Reading a Helix-and-Loop Epitope: An Antibody Fv Against YcgF

The most distinctive residue of this site is a lone phenylalanine, exposed on a helix otherwise crowded with arginines and glutamines. The target is the blue light- and temperature-regulated antirepressor YcgF from Verrucomicrobiota, shown here as a stretch that may be one domain of the protein. The binder is an antibody Fv, its chains called VH and VL. Every structure and every outcome below was computed by a model; none was measured in a laboratory.

Target sequence: MSLVRLLYVSHLAKGCGPDELGKILEVSRRNNRKNGVTGALCYSARGFLQCLEGPAAAVNQLYRTIARDDRHLDVTLLDYADIQTRAFGDWSMAYVREDEIDRKILKRIRGAESFDPFDMAAGEAMDLLKEVVRERKEFLARQQAASED

Starting binder, VH and VL: VH: DVQLQESGPSLVKPSQTLSLTCSVTGDSILLGSYSWIRKFPGNRLEYMGFVDYDGKAYYNPSLKSRISITRDTSKNQYYLDLNSVTTEDTATYYCANMTLKYWGQGTLVTVSA VL: DIVLTQSPATLSVTPGNSVSLSCRASQSVGTSLHWYQQKSHESPRLLIKYADRLESGIPSRFSGSGSGTDFTLSINSVETEDFGMYFCQQYNRALSTFGGGTKLEIK

The two are predicted to dock like this:
């Protein structure tokens, strides 16, 4: 089975609040672990940006489920490609909220202090996800090391 | 809007465990990281630790042997347990989100015999 | 640990005058330095994030500046509701820390 990477953006439906988003993330992480899917999600008031990686059948079926879910609006595919290695292989779904992103990363990639995932080229969006997840992983590693002192 | 509220005892005896609850409304603890902070008499603030949105907790090393931060995602609550307290743990305890924008009202906990 | 040193410890001011509060870090925190106000019997309130970004809903008489190790909170034309404690906080390093605070009181 070939590995693929799928990158998409969407909006949350009006009236879909934090409780619904929390449930979406929880179900996504559980199903991703079961199906060998990894990825990253960056979320803001302006939309979802999500990368899915895994076996083509699993990723494609997950994307179809997302596209049919009425909690996701304007689901837009940015990129789909064969890959040799996962960018987010340590994560069933890495998650970063926009207000927790280092301002310097946003300025470097977007030239601004916020982002609109619908106004991003696929390359920009993938660079953002990689950078924010890497910074998050490094941050948590520092916290773990400090806790062990 | 996000709201946090601390609850628990206001008086704890030395050597016991201080246990507090933070109830979160307006956000899901699955979507964010949440912290405990305390303010001592004399206005010194201390960051105690946080629980990340995947449930792993991280602690101030000065408290590491005594502190536990846990959560119940079904109740949208997270908890502080501080073991083996002394009078020096007397403080106002706050829950807050990771960026420290949203704070609970604070609860004064006195450790006294 | 990154130590944040706030000065002065107490600042007495007549309403209408302007003040500046200092926060110095023991090592660079970049721009990851945040300012809070705490009035008596209230929870801390975020004023400035990332050194100079005014939080939504905070009056424009508050401003922040600095990077690295030296940071300033400025209050133009202090109002009576501004009296209380002010804290800086860093969130750049593994352990988040707070400054010791500056008490702003009526002269």
């Amino acid at each position: 089975m070939s590995l693929v990477r799928l990158l998409y953006v969407s909006h949350l439906a009006k009236g879909c609040g934090p409780d619904e988003l929390g449930k979406i993330l929880e179900v996504s992480r559980r199903n991703n672990r079961k199906n060998g899917v990894t990825g990253a999600l960056c979320y803001s008031a302006r939309g979802f940006l999500q990368c899915l990686e895994g076996p083509a059948a699993a990723v494609n079926q997950l994307y179809r489920t997302i596209a049919r879910d009425d909690r996701h609006l304007d689901v837009t595919l940015l990129d789909y490609a064969d890959i040799q290695t996962r960018a987010f292989g340590d994560w069933s779904m890495a998650y970063v909220r926009e207000d927790e992103i280092d301002r310097k990363i946003l300025k470097r990639i977007r030239g601004a202090e916020s982002f609109d995932p619908f106004d991003m080229a696929a390359g920009e969006a993938m660079d953002l996800l990689k950078e924010v997840v890497r910074e998050r992983k490094e941050f948590l590693a520092r916290q773990q090391a400090a806790s062990e002192d | 809007d996000v709201q946090l509220q601390e609850s628990g005892p206001s008086l704890v005896k030395p050597s016991q465990t201080l246990s507090l609850t933070c109830s979160v409304t307006g956000d899901s603890i699955l979507l964010g990281s949440y912290s405990w902070i305390r303010k001592f008499p004399g206005n010194r603030l201390e960051y105690m630790g946080f629980v990340d949105y995947d449930g792993k907790a991280y602690y101030n090393p000065s408290l590491k042997s005594r502190i536990s931060i846990t959560r119940d995602t079904s109740k949208n609550q997270y908890y502080l347990d501080l073991n083996s307290v002394t009078t020096e743990d007397t403080a106002t305890y706050y829950c807050a989100n990771m960026t420290l924008k949203y704070w609970g009202q604070g609860t004064l906990v006195t450790v006294s015999a | 640990d990154i130590v944040l040193t706030q000065s002065p410890a107490t600042l007495s001011v007549t309403p209408g005058n302007s003040v500046s509060l200092s926060c110095r870090a023991s090592q660079s925190v970049g721009t990851s330095l945040h300012w809070y106000q705490q009035k008596s019997h209230e929870s801390p309130r975020l004023l400035i994030k990332y050194a100079d970004r005014l939080e939504s809903g905070i009056p424009s008489r508050f401003s922040g500046s600095g990077s690295g190790t030296d940071f300033t909170l400025s209050i133009n034309s202090v109002e009576t509701e501004d009296f209380g404690m002010y804290f800086c906080q860093q969130y750049n390093r593994a352990l988040s820390t707070f400054g010791g605070g500056t008490k702003l009181e009526i002269k």

Residues are numbered sequentially along each chain, not by an antibody scheme. The phenylalanine is target F139. Beside it on the helix lie R136, L140, Q143, Q144 and S147. A second helix offers P18, L21, G22, E26 and R29, and between the two run Y95, R97 and an acidic stretch, D99 and E100, followed by I101, D102, R103 and K104. In the starting model, VH covered most of this ground: D27 paired with R97, L31 sat among P18, L21, G22 and Y95, and D52 paired with R136. VL contributed little beyond Y91 against F139 and a backbone hydrogen bond from A94 to Q143.

The first design carried four substitutions: VH Y58->D and VL Y50->P, R53->L and L95->G. Y58, in CDR-H2, lay against target L140, Q143 and Q144. VL Y50 had no lasting contact, R53 only grazed R103 and E113, and L95 brushed Q143. Under this variant, interaction with the target was predicted to be strongly disfavoured, and the start remained the running best. The model found no dependable placement, so no new contacts can be read. Aspartate is small and charged, and probably could not replace the tyrosine's broad ring, though the four changes cannot be separated.

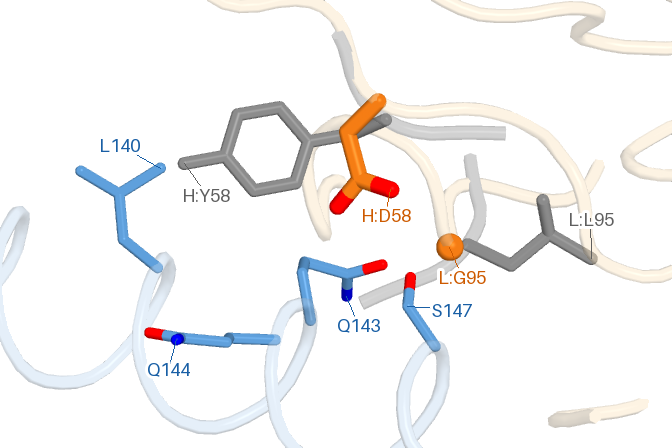
VH Y58->D and VL L95->G near target L140, Q143, Q144 and S147, with the old side chains in gray, the new ones in orange and the target's residues in blue. The close-ups each come from a single predicted structure, whose polar contacts are dashed; the description keeps to bonds found in a majority of the models.

The next design changed VH alone: F50->Y, D54->W, K56->S and Y59->E, all in CDR-H2. F50 rested on target L140 and Q143, D54 skimmed R29, K56 hydrogen-bonded to Q144, and the backbone of Y59 hydrogen-bonded to S147. This binder was predicted to underperform the running best by a wide margin, and was set aside. Again no trustworthy arrangement emerged. Serine is much shorter than lysine and may not have reached Q144, but any of the four could have contributed.

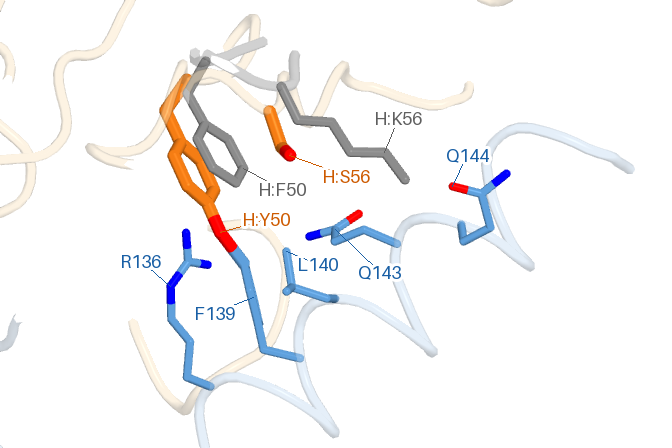
VH F50->Y and K56->S, with target R136, F139, L140, Q143 and Q144.

Another design combined VH L31->K and Y59->S with VL R53->E and Y91->M. L31, in CDR-H1, filled the nonpolar ground formed by target P18, L21, G22 and Y95, while its backbone bonded to Y95 and R97. Y59 made its backbone bond to S147, R53 grazed R103 and E113, and Y91 lay on F139. Note: this combination was expected to weaken the complex with the target, and the running best stood. K31 kept its neighbours but came close to R97, a like charge, which is a plausible cost. E53 paired with R103 and K104 while lying near the acidic D102, M91 still covered F139, and S59 scarcely met S147.

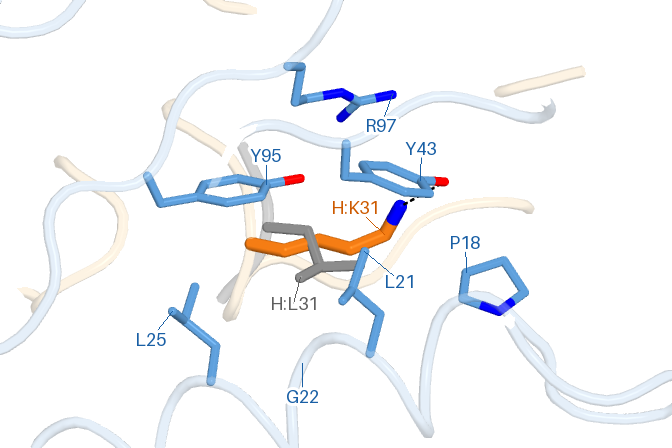
VH L31->K, with target P18, L21, G22, L25, Y43, Y95 and R97.

VH then received D27->E, Y53->I, Y58->Q and Y59->H. D27 formed a salt bridge with target R97. Y53 lay against R29, Y95 and R136, and its side chain hydrogen-bonded to the backbone of Y95. Y58 covered L140, Q143 and Q144, and Y59 held S147 through its backbone. Effect on the binder's hold on the target: predicted to be much looser, so nothing was carried forward. The model gave no reliable interface. Isoleucine cannot form the side-chain hydrogen bond that Y53 made, one possible loss among four.

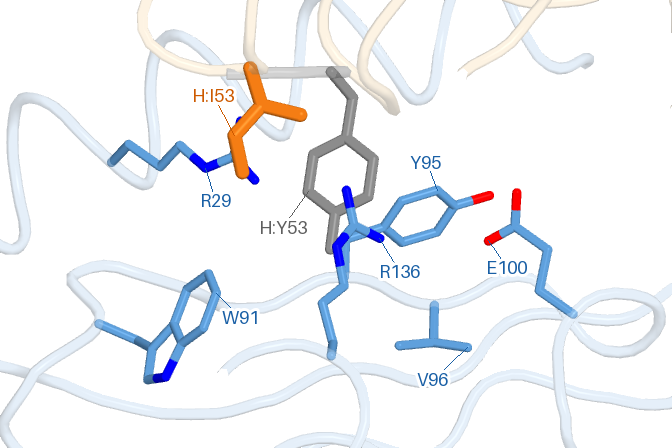
VH Y53->I, with target R29, W91, Y95, V96, E100 and R136.

The following design joined VH M98->F and T99->I, both in CDR-H3, to VL Y91->N in CDR-L3. M98 and VL Y91 both lay against target F139; T99 had no stable partner. With these substitutions, interaction with the target was predicted to be favoured, and the design became the running best. F98 now covered both E100 and F139, I99 rested on D99, and N91 merely brushed F139. The backbone of VL L95 gained a hydrogen bond to Q143. An aromatic ring facing F139 is a likely help, although the three changes were not tested apart.

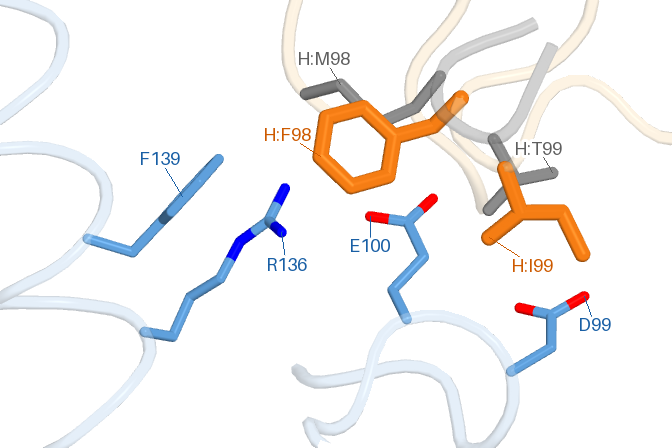
VH M98->F and T99->I, with target D99, E100, R136 and F139.

From that new base came VH D52->V and Y58->W with VL T31->F and A94->I. D52 paired with target R136 and touched L140, though it also sat near the like-charged E100. Y58 held its place over L140, Q143 and Q144, T31 had no firm contact, and A94 bonded to Q143 through its backbone. The binder was predicted to underperform the running best badly, and was dropped. Its pose could not be trusted. Valine has no charge with which to answer R136, a reasonable suspect, but the bulkier tryptophan and the VL changes arrived with it.

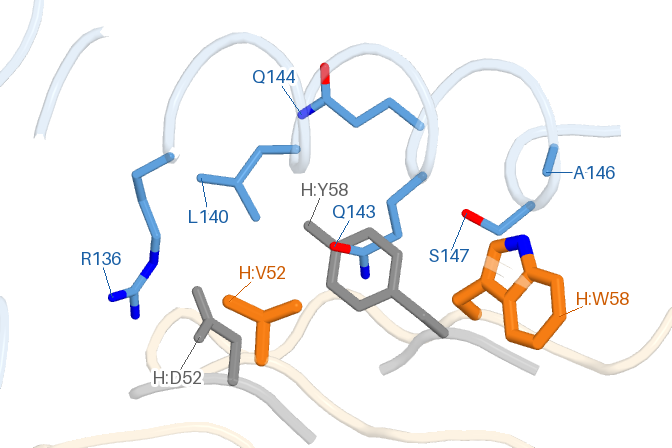
VH Y58->W and D52->V, with target R136, L140, Q143, Q144, A146 and S147.

A further design paired VH S28->A and Y58->D with VL K49->Y and N92->S. S28 touched target P18, Y58 covered L140, Q143 and Q144, K49 skimmed R103, and N92 skimmed R142. Note: these four were expected to weaken the complex with the target severely, leaving the running best in place. No new contacts could be assigned with confidence. The lost tyrosine ring is again a likely contributor, since aspartate offers far less surface to L140.

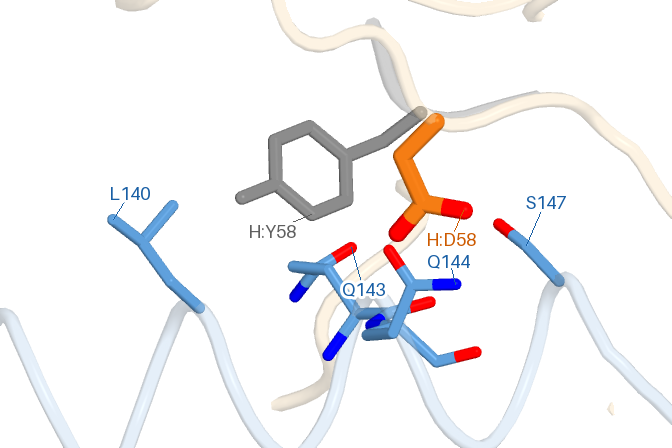
VH Y58->D, the variant laid onto the earlier design's pose, with target L140, Q143, Q144 and S147.

Two substitutions came next, VH S28->M and VL R53->F. S28 rested on target P18. R53, in CDR-L2, paired with E113 but also crowded R103, a like charge. Effect on the binder's hold on the target: predicted to be neither tighter nor looser, and the running best was kept. M28 reached P18 and D19, and F53 lay over R103, K104 and E113. VL D52 lost its salt bridge with R103, and L95 its backbone bond to Q143, so gains and losses may have balanced.

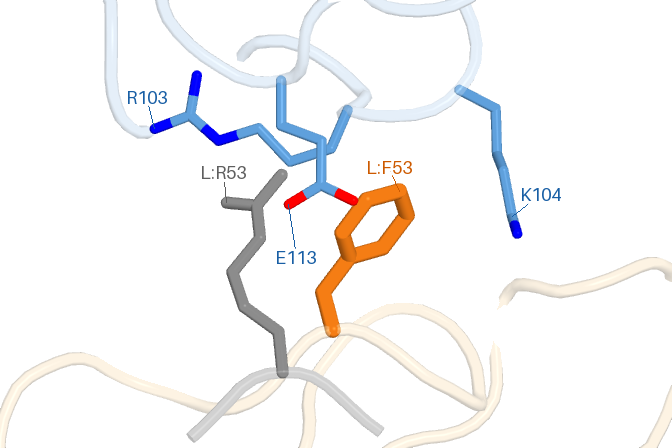
VL R53->F, with target R103, K104 and E113.

VH D54->N and Y58->F were then combined with VL Y50->F and D52->I. D54 formed a salt bridge with target R29, Y58 covered L140, Q143 and Q144, VL Y50 lay on R103 with a backbone hydrogen bond to it, and VL D52 paired with R103. Under this variant, interaction with the target was predicted to be strongly disfavoured, and the running best did not change. N54 kept only a hydrogen bond to R29, I52 touched nothing firmly, F50 moved to D102, and VH D52 lost its pairing with R136. F58 retained all its contacts. Losing negative charge opposite arginines is the likelier problem.

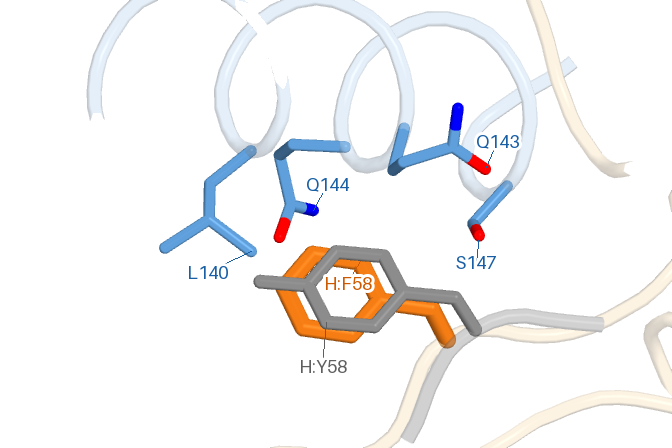
VH Y58->F, with target L140, Q143, Q144 and S147.

The next design made VH I99->T and VL R53->T. I99 rested on target D99; R53 paired with E113 while sitting close to R103. This binder was predicted to outbind the running best, and replaced it. T99 only brushed D99, whereas T53 hydrogen-bonded to R103. Swapping a positive charge for a small polar group probably eased the repulsion there, but the two substitutions were not separated.

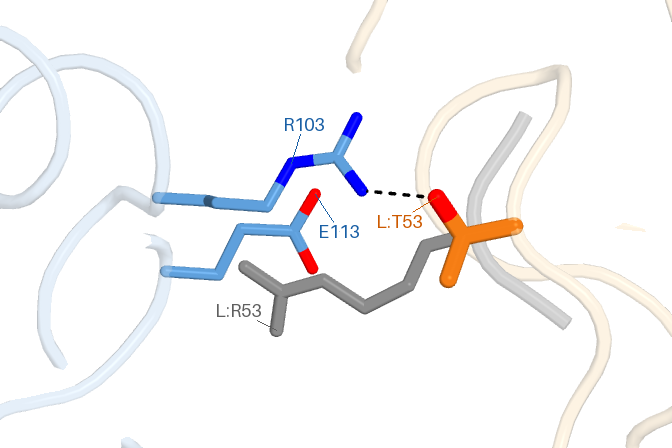
VL R53->T, with target R103 and E113.

VL alone was altered next, with S32->K and N92->G. S32, in CDR-L1, grazed target D102, and N92 had no steady contact. Note: the pair was expected to weaken the complex with the target, so the running best was retained. K32 formed salt bridges with D102 and E135, while G92 still touched nothing firmly. VH S33 lost its hydrogen bond to E100 and Y53 its bond to R136. The contacts do not clearly explain why the new charge pairs failed to help.

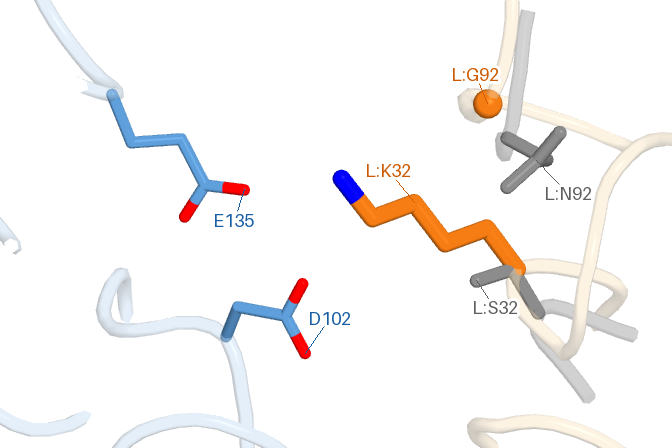
VL S32->K and N92->G, with target D102 and E135.

VH D27->S and VL T53->L followed. D27 held its salt bridge with target R97, and T53 its hydrogen bond to R103. Effect on the binder's hold on the target: predicted to be much looser, and the running best stayed. S27 barely met P18, D19 and R97, and L53 lay on R103 without the hydrogen bond. Serine carries no charge to answer R97, probably a substantial loss, though leucine may share the blame.

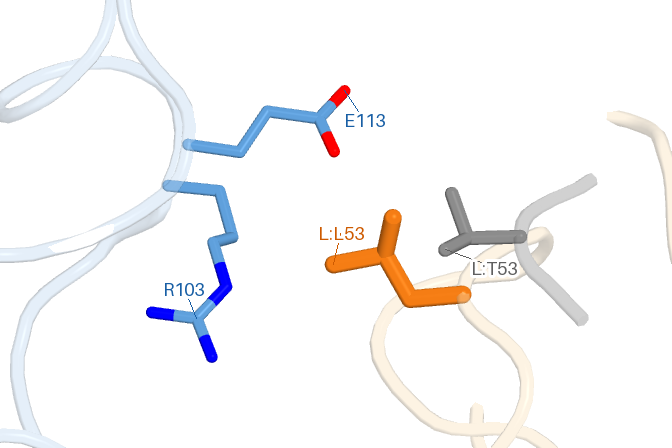
VL T53->L, with target R103 and E113.

Another design carried VH Y59->L and VL S32->H. The backbone of Y59 bonded to target S147, and S32 grazed D102. With both substitutions, interaction with the target was predicted to be disfavoured, and neither was kept. L59 only touched S147 in passing, and H32 did the same at E135. VL Y50 gained D102 and the backbone of N92 bonded to R142, but VH S33 lost its bonds to E100. The weakened contact with S147 may have mattered.

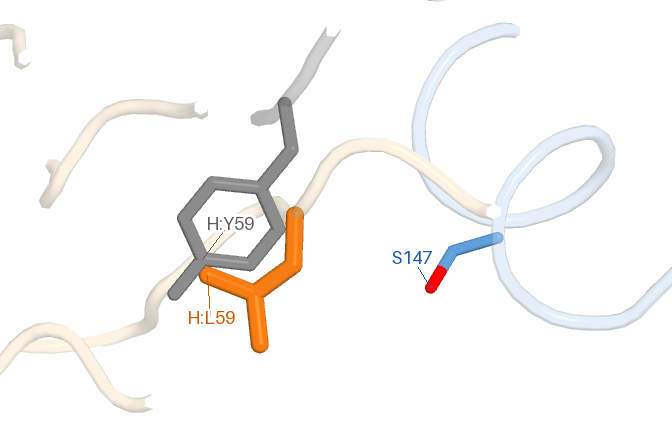
VH Y59->L, with target S147.

VH T99->I was then added to VL S32->K and N92->G. T99 brushed target D99, S32 grazed D102, and N92 lacked a steady contact. The binder was predicted to underperform the running best, which held its place. I99 rested on D99, K32 paired with E135, and G92 skimmed R142. VH Y53 gained R29, but S28 lost P18 and S33 lost E100. The same VL pair had fallen short without T99->I, so the VH change was not needed for a loss; the contacts settle little more.

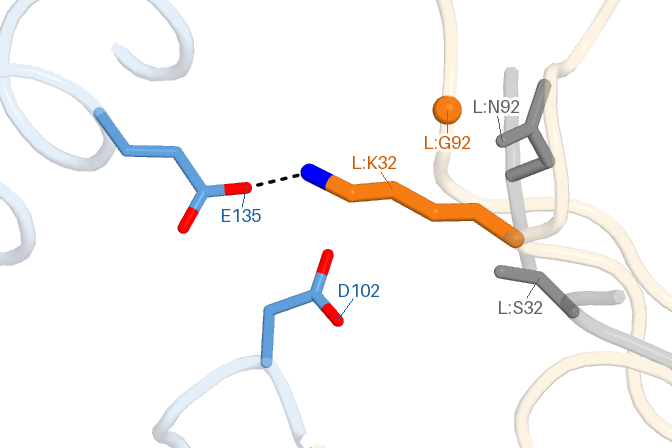
VL S32->K and N92->G, with target D102 and E135.

VH T99->I next appeared with VL Y50->F, N92->G and L95->P. T99 brushed target D99, Y50 lay on R103 and bonded to it through its backbone, N92 had no firm partner, and L95 grazed Q143, A146 and S147. Note: this combination was expected to strengthen the complex with the target, and it became the running best. I99 covered D99 and E100. F50 lay across E100, I101 and D102, with a backbone hydrogen bond to K104. The backbone of G92 bonded to R142, the side chain of VL K49 to the backbone of D99, and VL D52 paired with K104. P95 made no firm contact. Wider nonpolar cover over the loop is a plausible reason, with credit shared among the four.

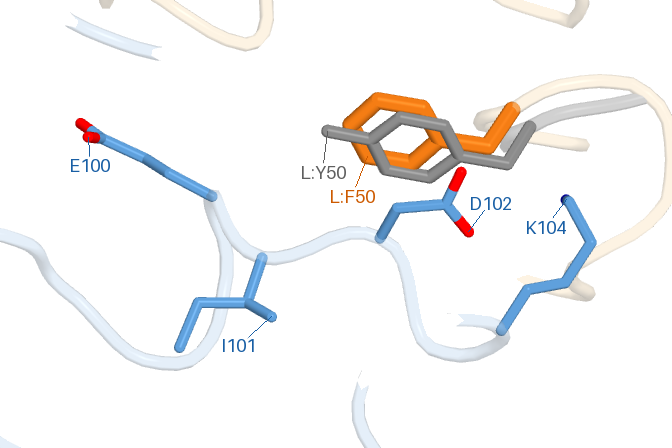
VL Y50->F, the old binder laid onto the new pose, with target E100, I101, D102 and K104.

VH Y53->D was then tried with VL F50->Y and T53->W. VH Y53 lay on target R29 and Y95 and hydrogen-bonded to the backbone of Y95; F50 covered E100, I101 and D102; T53 rested on R103. Effect on the binder's hold on the target: predicted to be looser, so the running best was unchanged. D53 paired with R29 and R136, but VH D52 lost R136. Y50 kept only D102, W53 stayed on R103, and VL K49 lost the backbone of D99. The new charge pairs perhaps did not repay the lost ring contacts.

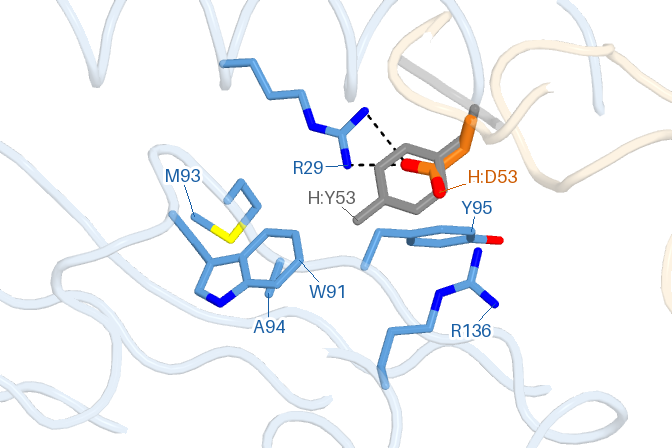
VH Y53->D, with target R29, W91, M93, A94, Y95 and R136.

The overall best was therefore the design that brought in VL F50, G92 and P95 with VH I99, on top of VH F98 and VL N91 and T53. It was predicted to bind far better than the start, with an interface the model placed confidently.

Final binder, VH and VL: VH: DVQLQESGPSLVKPSQTLSLTCSVTGDSILLGSYSWIRKFPGNRLEYMGFVDYDGKAYYNPSLKSRISITRDTSKNQYYLDLNSVTTEDTATYYCANFILKYWGQGTLVTVSA VL: DIVLTQSPATLSVTPGNSVSLSCRASQSVGTSLHWYQQKSHESPRLLIKFADTLESGIPSRFSGSGSGTDFTLSINSVETEDFGMYFCQQNGRAPSTFGGGTKLEIK

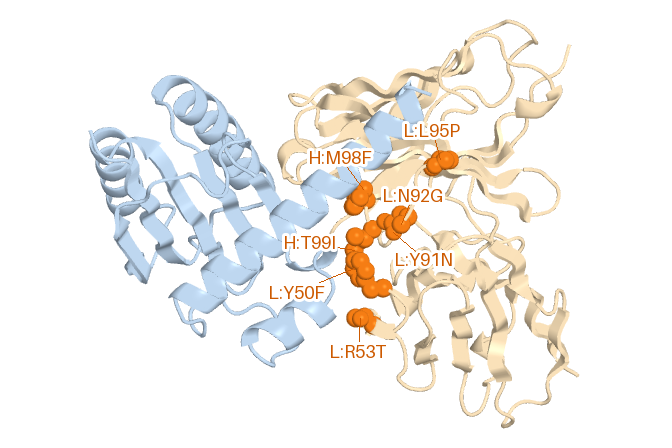
The whole final complex, target in pale blue and binder in pale orange, with the side chains that differ from the start as orange spheres.

What this target wants, as far as the predictions favor anything, is a VH that matches charge with charge around a nonpolar core. An acid at VH D27 answers R97, and one at D52 answers R136; designs that replaced either were predicted to be much weaker, even with glutamate at 27. L31 should stay nonpolar, since lysine there approaches R97. Y58 is best left as tyrosine: aspartate, glutamine, tryptophan and phenylalanine all appeared in much weaker designs, always with other changes. Y53 and Y59 likewise never gave way to a better residue. At 98, phenylalanine suits F139. Position 99 remains open, because isoleucine and threonine each appeared in improved designs.

On VL, the predictions favor phenylalanine at 50, over E100, I101 and D102, and a small polar threonine at 53, beside R103. Phenylalanine at 53 merely held level, while glutamate, leucine and tryptophan came only in weaker designs. Lysine at 32 is best avoided: it fell short twice beside N92->G, a change that also belonged to the best design. The broader caution is that a new salt bridge was no guarantee of a better prediction when it came with the loss of contacts already in place.